Interviewer: A glutamate sits beside a hydrophobic patch on the strands of our target, a DUF4115 domain-containing protein from Meiothermus.

The target sequence is: MTVSYTLPPQYPTGTVVAILVQDETEVRTLFEGPVEAGFTLPAQEIIVRGAATFRVLINGEQVLETPL

The starting nanobody is: EVQLVESGGGLVQAGGSLRLSCAASGFTISGSNTTWYRQAPGKEREWVAAIFLSGSTFYADSVKGRFTISRDNSKNTVYLQMNSLKPEDTAVYYCNVKRFRGGGGTDNYWGQGTQVTVSS

Computed backbone of the complex, before any changes:
């Protein structure tokens, strides 16, 4: 399945983003680190085992938790 | 029972050092993201430093080069070493731990906060 994410424009350069996928077997980090304003995680295909959840954290705060 | 216990705050002179601890019980901290936040009187809470479950560390620009976050898995504890402290670092410091569970849930734990006061 394909995932992507665009950081809302109010977040400044230096914002720390973590993007995770958790399925029944593991938690994977798709991206982590400081970003520039306007950051977009490019669309990418991922393989998941069982029920899976897409998570986005901004500066340590979870802002998105969505079933895949 | 799940607990986070923060310690290590206090009064220190400018240029001094403190080490904050965030000790977890009832769950394993190594599988979690841990973030330190701080809040000064009359100001919004701001993030300070994070150590992710991957082991990667990140810092706010205002503390880079002065603060170091680390995790000791054998003690189930995350530390914030604060060096070269300035009066602007005066705040209540909060430890936040996010534990990610299978099936899509997140446990979100906060400590009660520890006061850091830096006098000039």
């Amino acid at each position: 399945m394909t995932v992507s994410y665009t950081l809302p424009p109010q977040y400044p350069t230096g914002t720390v983003v973590a993007i995770l996928v958790q399925d029944e077997t593991e938690v994977r980090t798709l991206f982590e680190g400081p970003v520039e304003a306007g950051f977009t995680l490019p669309a990418q295909e991922i393989i998941v085992r069982g029920a899976a959840t897409f998570r986005v954290l901004i500066n340590g705060e979870q802002v998105l938790e969505t079933p895949l | 029972e799940v607990q986070l216990v923060e310690s290590g705050g206090g009064l220190v002179q400018a240029g001094g050092s403190l080490r904050l601890s965030c000790a977890a019980s009832g769950f394993t901290i190594s599988g979690s993201n841990t973030t330190w936040y701080r809040q000064a009187p009359g100001k919004e809470r701001e993030w300070v430093a994070a150590i992710f479950l991957s082991g990667s560390t990140f810092y706010a620009d205002s503390v880079k080069g002065r603060f170091t976050i680390s995790r000791d898995n054998s003690k189930n504890t995350v530390y914030l070493q604060m060096n070269s402290l300035k009066p602007e670092d005066t705040a209540v410091y909060y430890c936040n731990v996010k534990r990610f569970r299978g099936g899509g849930g997140t446990d979100n734990y906060w400590g009660q906060g520890t006061q850091v006061t830096v006098s000039s």

How does the binder meet that glutamate?

Designer: Every structure and outcome here is a prediction, with no binding measurement behind it. The glutamate is target E32, and the binder's CDR2 loop surrounds it. CDR3 lies across target L20, Q22, R55 and L57, while framework residues Y37 and W47 meet the target loop around N59.

Interviewer: The first mutant combines T35L and G105I. What happens?

Designer: Binder T35, in CDR1, rests against target G60, and the backbone of G105, in CDR3, hydrogen-bonds to target R55. The mutant underperforms the starting design in silico. No reliable pose emerges. Either larger side chain might crowd a close approach, but their effects cannot be separated.

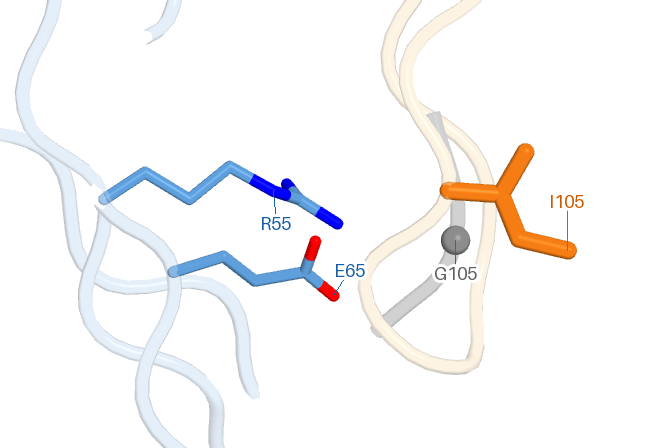
The binder's G105I swap near target R55 and E65, with the old residue gray, the new one orange and the target's residues blue. Here and below, any dashes link polar atoms that lie close in one sampled model; only those that persist from model to model count as bonds in the text.

Interviewer: What about F52W with S54L, in CDR2?

Designer: F52 lies against target V16, A18 and E32, and S54 hydrogen-bonds to that glutamate. The pair is predicted to be deleterious. The binder's placement becomes uncertain. Tryptophan may be too bulky, and leucine cannot replace serine's hydrogen bond.

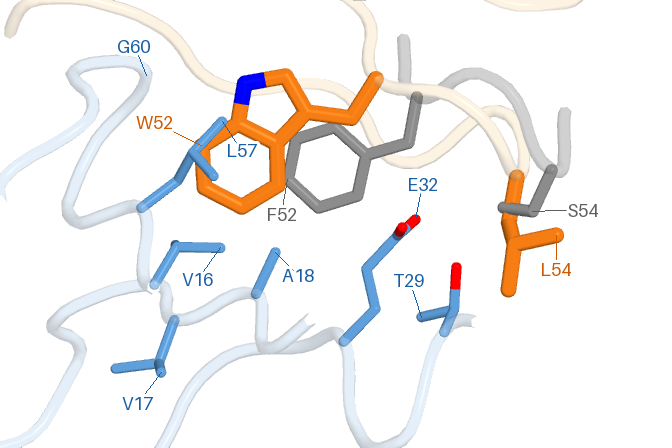
Binder swaps F52W and S54L near target V16, A18, T29 and E32.

Interviewer: And S56F alone?

Designer: S56 is another CDR2 hydrogen-bond partner of target E32. This mutant underperforms in silico, so the starting design stays. It has no dependable pose, plausibly because a large nonpolar ring replaces a small hydroxyl beside a charged group.

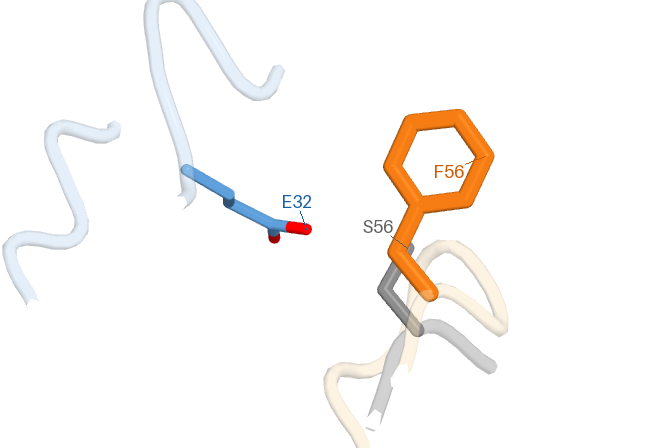
The binder's S56F swap beside target E32.

Interviewer: How do F52N and T106N fare together?

Designer: F52 covers the target's V16 and A18, while T106, in CDR3, hydrogen-bonds to target R55 and Q62. The swaps are predicted to be deleterious. The complex is poorly defined. Asparagine would cover that hydrophobic patch less well than a ring, though either swap could be responsible.

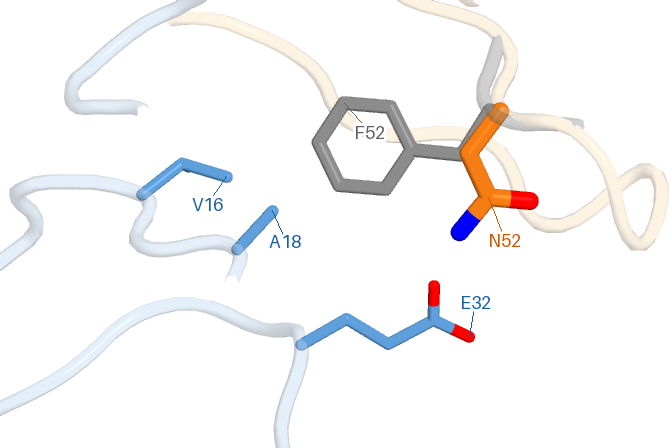
The binder's F52N swap with target V16, A18 and E32.

Interviewer: What does L53F do?

Designer: L53, in CDR2, only grazes target L20 and V27. The mutant outperforms the start in silico and becomes the best design so far. Phenylalanine settles against both residues, suggesting that its ring fills hydrophobic space that leucine hardly reaches.

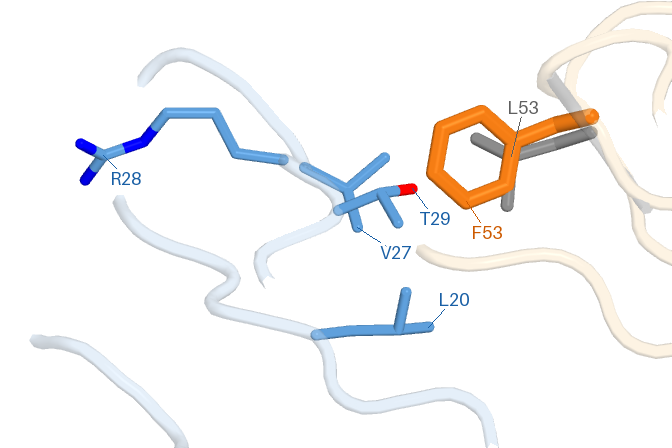
The binder's L53F swap near target L20 and V27.

Interviewer: On that background, what about G103D and T106R?

Designer: In CDR3, G103 shares a backbone hydrogen bond with target D23, and T106 bonds to target R55. This mutant underperforms by a wide margin in silico. It gives no trustworthy pose. Charge repulsion is a reasonable guess, since aspartate would approach the target's acidic D23 and E24, and arginine its R55.

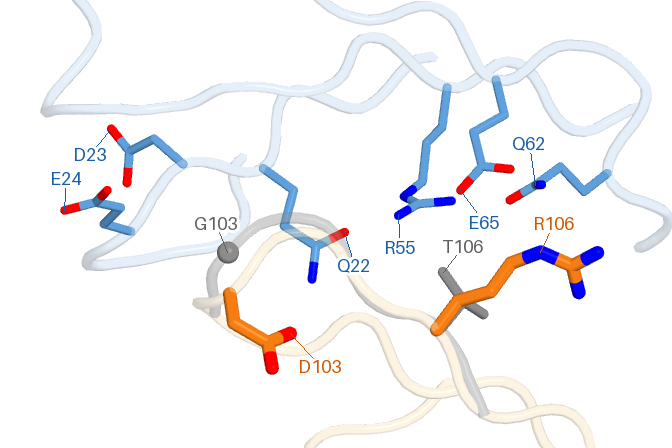
Binder swaps G103D and T106R near target D23, E24 and R55.

Interviewer: Suppose F58Y comes with T106I.

Designer: F58, in CDR2, contacts target V16, E32, G33 and P34, and T106 still bonds to target R55. The combination is predicted to be beneficial, and both swaps carry forward. Tyrosine keeps the ring contacts and adds a hydrogen bond to target E32. Isoleucine leans on target R55, which binder F100 stops touching. Either the hydroxyl or the new packing could supply the gain.

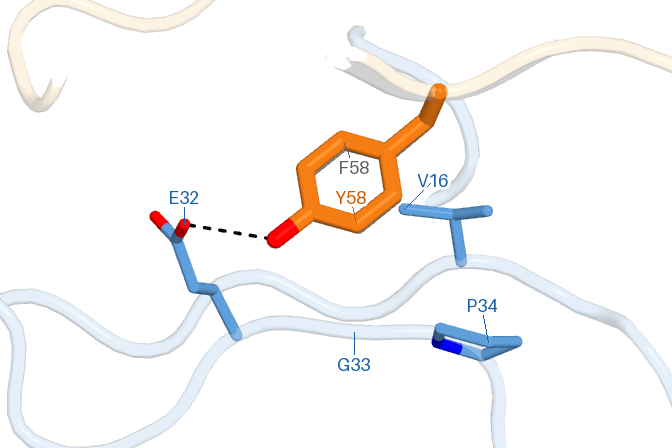
The binder's F58Y swap among target V16, E32, G33 and P34.

Interviewer: What follows from R101L and N108L in CDR3?

Designer: R101 bonds through its backbone to target Q22, while N108 has no lasting target contact. The mutant underperforms the best design so far in silico. L101 keeps the bond and L108 gains nothing. Elsewhere, binder Y37 and G103 lose hydrogen bonds to target N59 and E24 respectively, and binder K98 leaves target Q62, so the cost may be indirect.

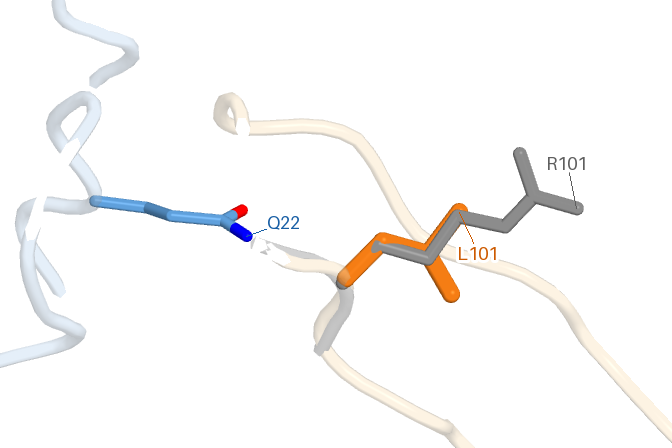
The binder's R101L swap beside target Q22.

Interviewer: And I106D by itself?

Designer: I106 rests against target R55. The swap is predicted to be strongly deleterious. No convincing pose remains, although aspartate might seem a natural partner for arginine. Perhaps this position suits a side chain with some nonpolar surface, as threonine and isoleucine have, and burying a charge costs too much.

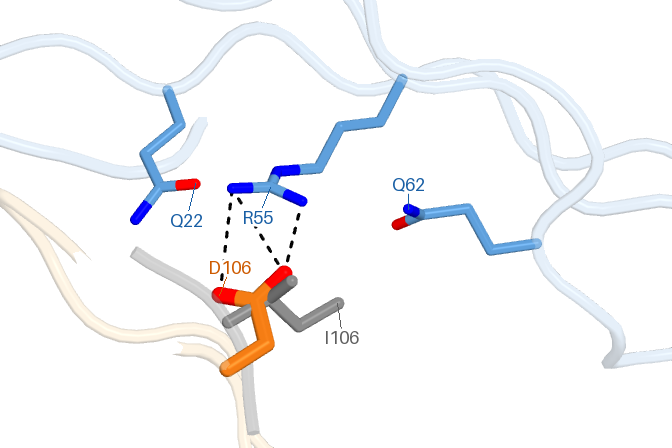
The binder's I106D swap near target Q22, R55 and Q62.

Interviewer: How about F52Y with Y58L?

Designer: Both existing rings touch target V16 and E32, and Y58 also hydrogen-bonds to that glutamate. In silico, the mutant underperforms badly. Its placement is unresolved. Leucine gives up both ring and hydroxyl, while an added hydroxyl at binder position 52 may fit poorly.

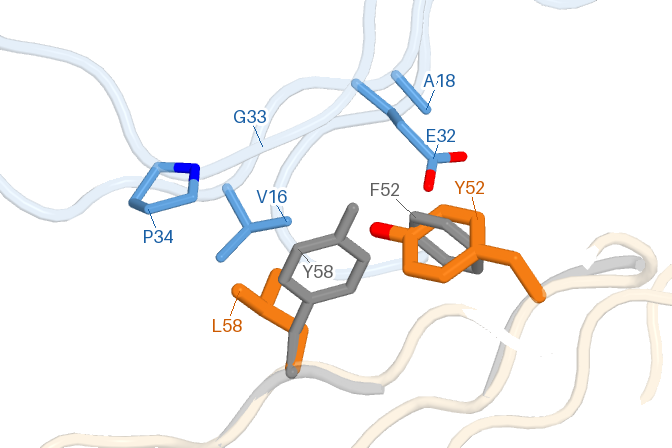
Binder swaps F52Y and Y58L with target V16, A18, E32 and P34.

Interviewer: What happens with two arginines, S54R and G104R?

Designer: S54 bonds to target E32, and G104, in CDR3, just brushes target Q22 and D23. This mutant outperforms in silico and becomes the best design so far. R54 now contacts target T29. R104 lies along target Q22, D23, A51 and A52, forms a salt bridge with E24, and hydrogen-bonds to T53 and, through its own backbone, R55. Binder F53 loses target L20, and binder F100 loses its packing against target Q22. R104's reach plausibly outweighs those losses, but neither swap is isolated.

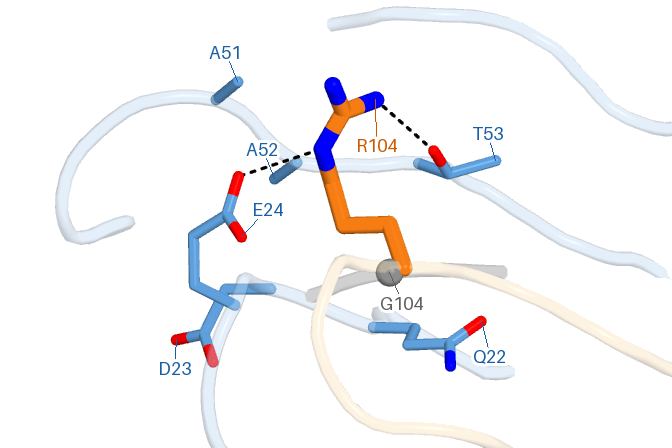
The binder's G104R swap among target Q22, D23, E24, A51, A52 and T53.

Interviewer: What about Y58F and F100M?

Designer: Y58 offers its hydroxyl to target E32, and F100, in CDR3, covers target L20 and V27. Together the swaps are predicted to be highly deleterious. There is no reliable pose to inspect. The missing hydroxyl could matter, as could trading a flat ring for flexible methionine.

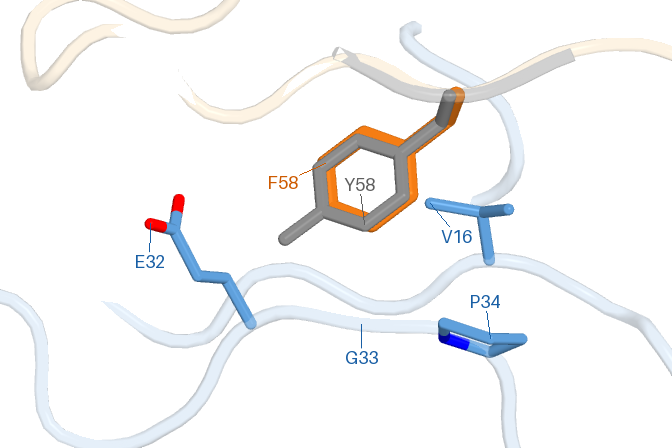
The binder's Y58F swap near target V16, E32, G33 and P34.

Interviewer: And Y58F on its own?

Designer: Y58 touches target V16, G33 and P34 as well as bonding to E32. The single mutant underperforms sharply in silico. Phenylalanine keeps the ring contacts but loses the hydrogen bond. Binder F52 also leaves target V16, and binder R104 shifts its packing from target Q22 and D23 to T53. The hydroxyl therefore appears important in this background, perhaps by keeping the whole binder aligned.

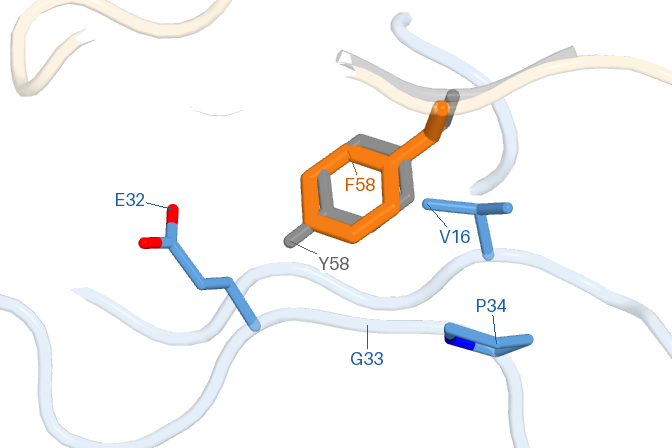
Binder position 58 in the Y58F swap, with target V16, E32, G33 and P34.

Interviewer: How does F53L with G105F compare?

Designer: F53 touches target V27, and the G105 backbone now bonds to target Q22. The predicted effect is strongly deleterious. The binder finds no well-defined position. Leucine undoes an earlier gain, and a ring may not fit where glycine brings the backbone close.

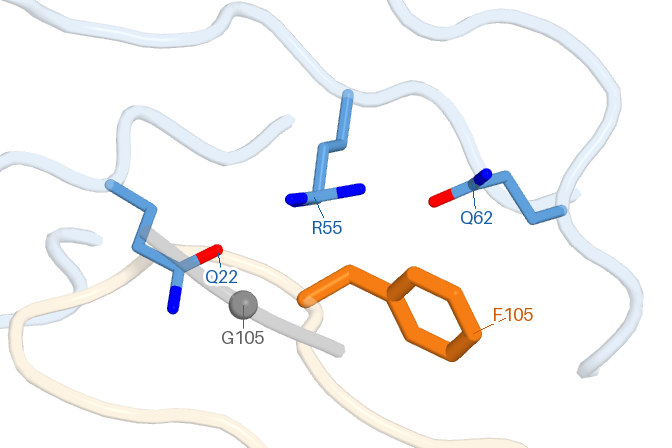
The binder's G105F swap near target Q22, R55 and Q62.

Interviewer: What do S56A and R104N do?

Designer: S56 bonds to target E32, while R104 spans the target loops containing E24 and A52. The mutant underperforms in silico. Alanine scarcely reaches target E32. Asparagine retains target A52, T53 and R55 but loses the salt bridge and the other packing. Either loss could explain the decline.

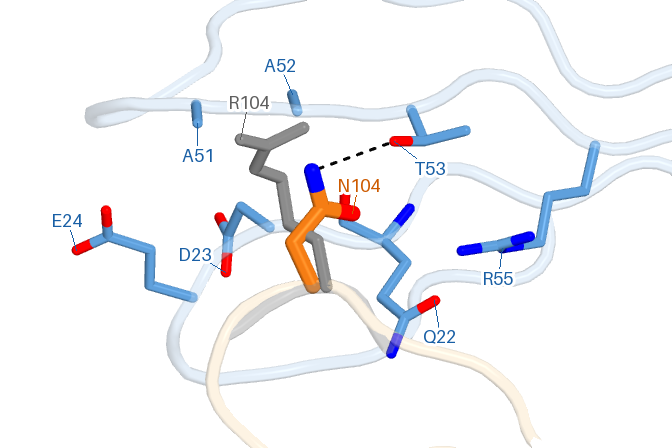
The binder's R104N swap with target E24, A52, T53 and R55.

Interviewer: And K98L with G103K, both in CDR3?

Designer: K98 hydrogen-bonds to the backbone of target G60 and touches E61 and Q62. G103 pairs backbone to backbone with target E24. The swaps are predicted to be beneficial, and both are kept. L98 sits against target L57, and K103 preserves the backbone bond, though binder R104 loses its bond to target T53. Hydrophobic packing may help, as may positive charge near an acidic loop, although K103 shows no salt bridge.

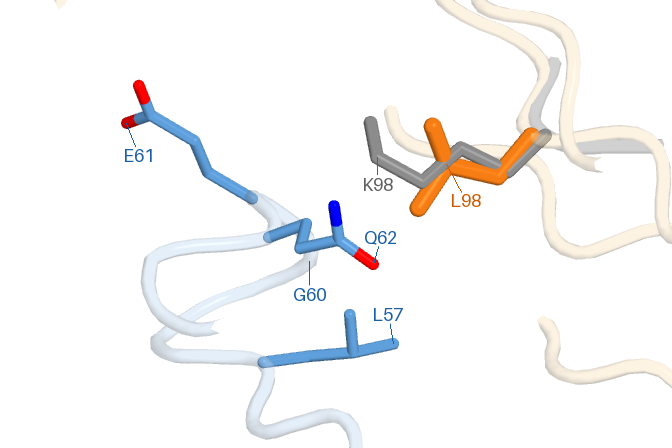
The binder's K98L swap near target L57, G60, E61 and Q62.

Interviewer: What comes of R104G and G105L?

Designer: R104 has its broad loop contacts and salt bridge to target E24, and the G105 backbone bonds to target Q22. This mutant greatly underperforms the best design so far in silico. No credible pose appears. Removing arginine probably sacrifices those contacts, while leucine may crowd the glycine's place.

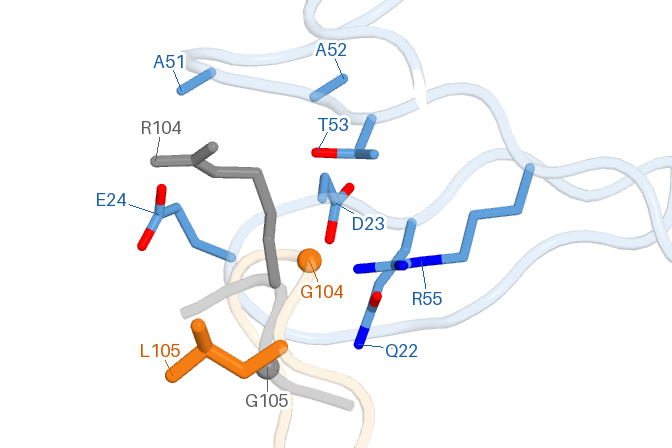
Binder swaps R104G and G105L near target Q22, E24, A52 and R55.

Interviewer: Suppose F52Y is paired with R101L.

Designer: F52 now contacts target A18 and E32, and the R101 backbone bonds to target Q22. The pair is predicted to be severely deleterious. Its pose is uncertain. The earlier mutant containing R101L keeps a pose and the one containing F52Y does not, which casts suspicion on tyrosine without isolating it.

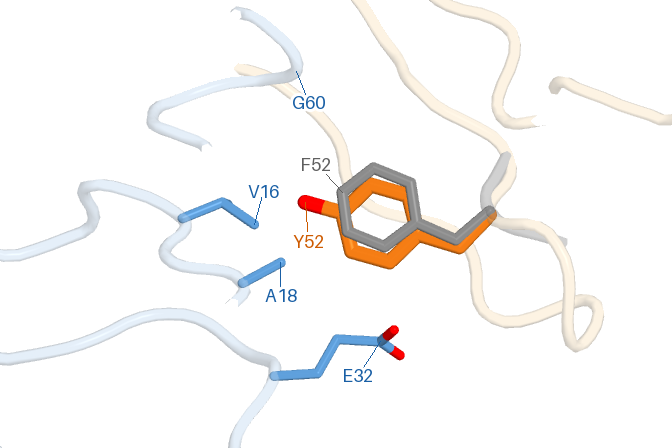
The binder's F52Y swap with target V16, A18, E32 and G60.

Interviewer: What about R99I?

Designer: R99, in CDR3, makes no persistent contact with the target. The mutant underperforms heavily in silico. Isoleucine makes none either, yet binder W47 loses its hydrogen bond to target N59, and binder K103 its backbone bond to target E24. Direct contacts do not explain this, but arginine may support the loop's shape.

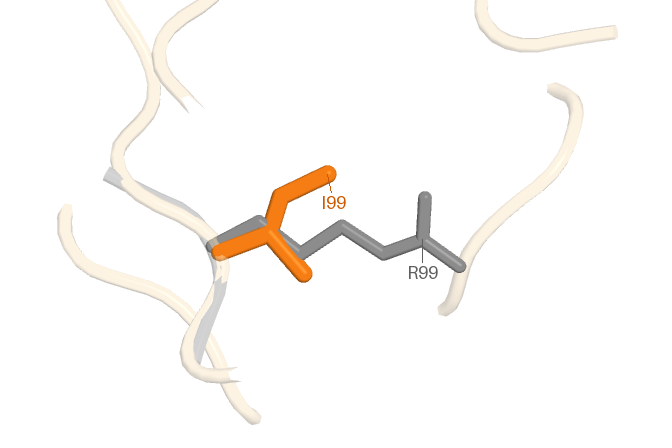
The binder's R99I swap, with no target residue close enough to draw.

Interviewer: Which design is best overall?

Designer: It carries L53F, S54R, F58Y, K98L, G103K, G104R and T106I. It far outperforms the start in silico, with a confidently predicted interface.

Its sequence is: EVQLVESGGGLVQAGGSLRLSCAASGFTISGSNTTWYRQAPGKEREWVAAIFFRGSTYYADSVKGRFTISRDNSKNTVYLQMNSLKPEDTAVYYCNVLRFRGKRGIDNYWGQGTQVTVSS

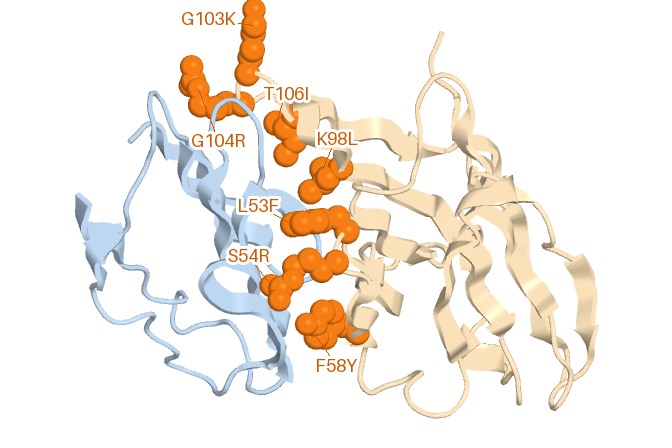
The whole final complex, with the target pale blue, the binder pale orange and side chains that differ from the start as orange spheres.

Interviewer: So what does this target want from a binder?

Designer: The predictions favor hydrophobic cover for its strands: binder F52 on target A18, F53 on target V27, F100 on target L20 and V27, and L98 on target L57. Around target E32 they favor hydroxyls, from binder S56 and Y58. Single swaps support F53, S56 and Y58 directly. Binder R54 meets target T29, while T35, Y37 and W47 hold the target's N59 and G60 loop.

In CDR3, the favored pattern has R104 reaching target E24, I106 against target R55, and backbone hydrogen bonds to target Q22 and E24. The predictions argue against aspartate at binder position 106 and, from paired swaps only, against replacing F52 or adding bulk at G105. They also favor keeping binder R99, even though it has no steady contact with the target.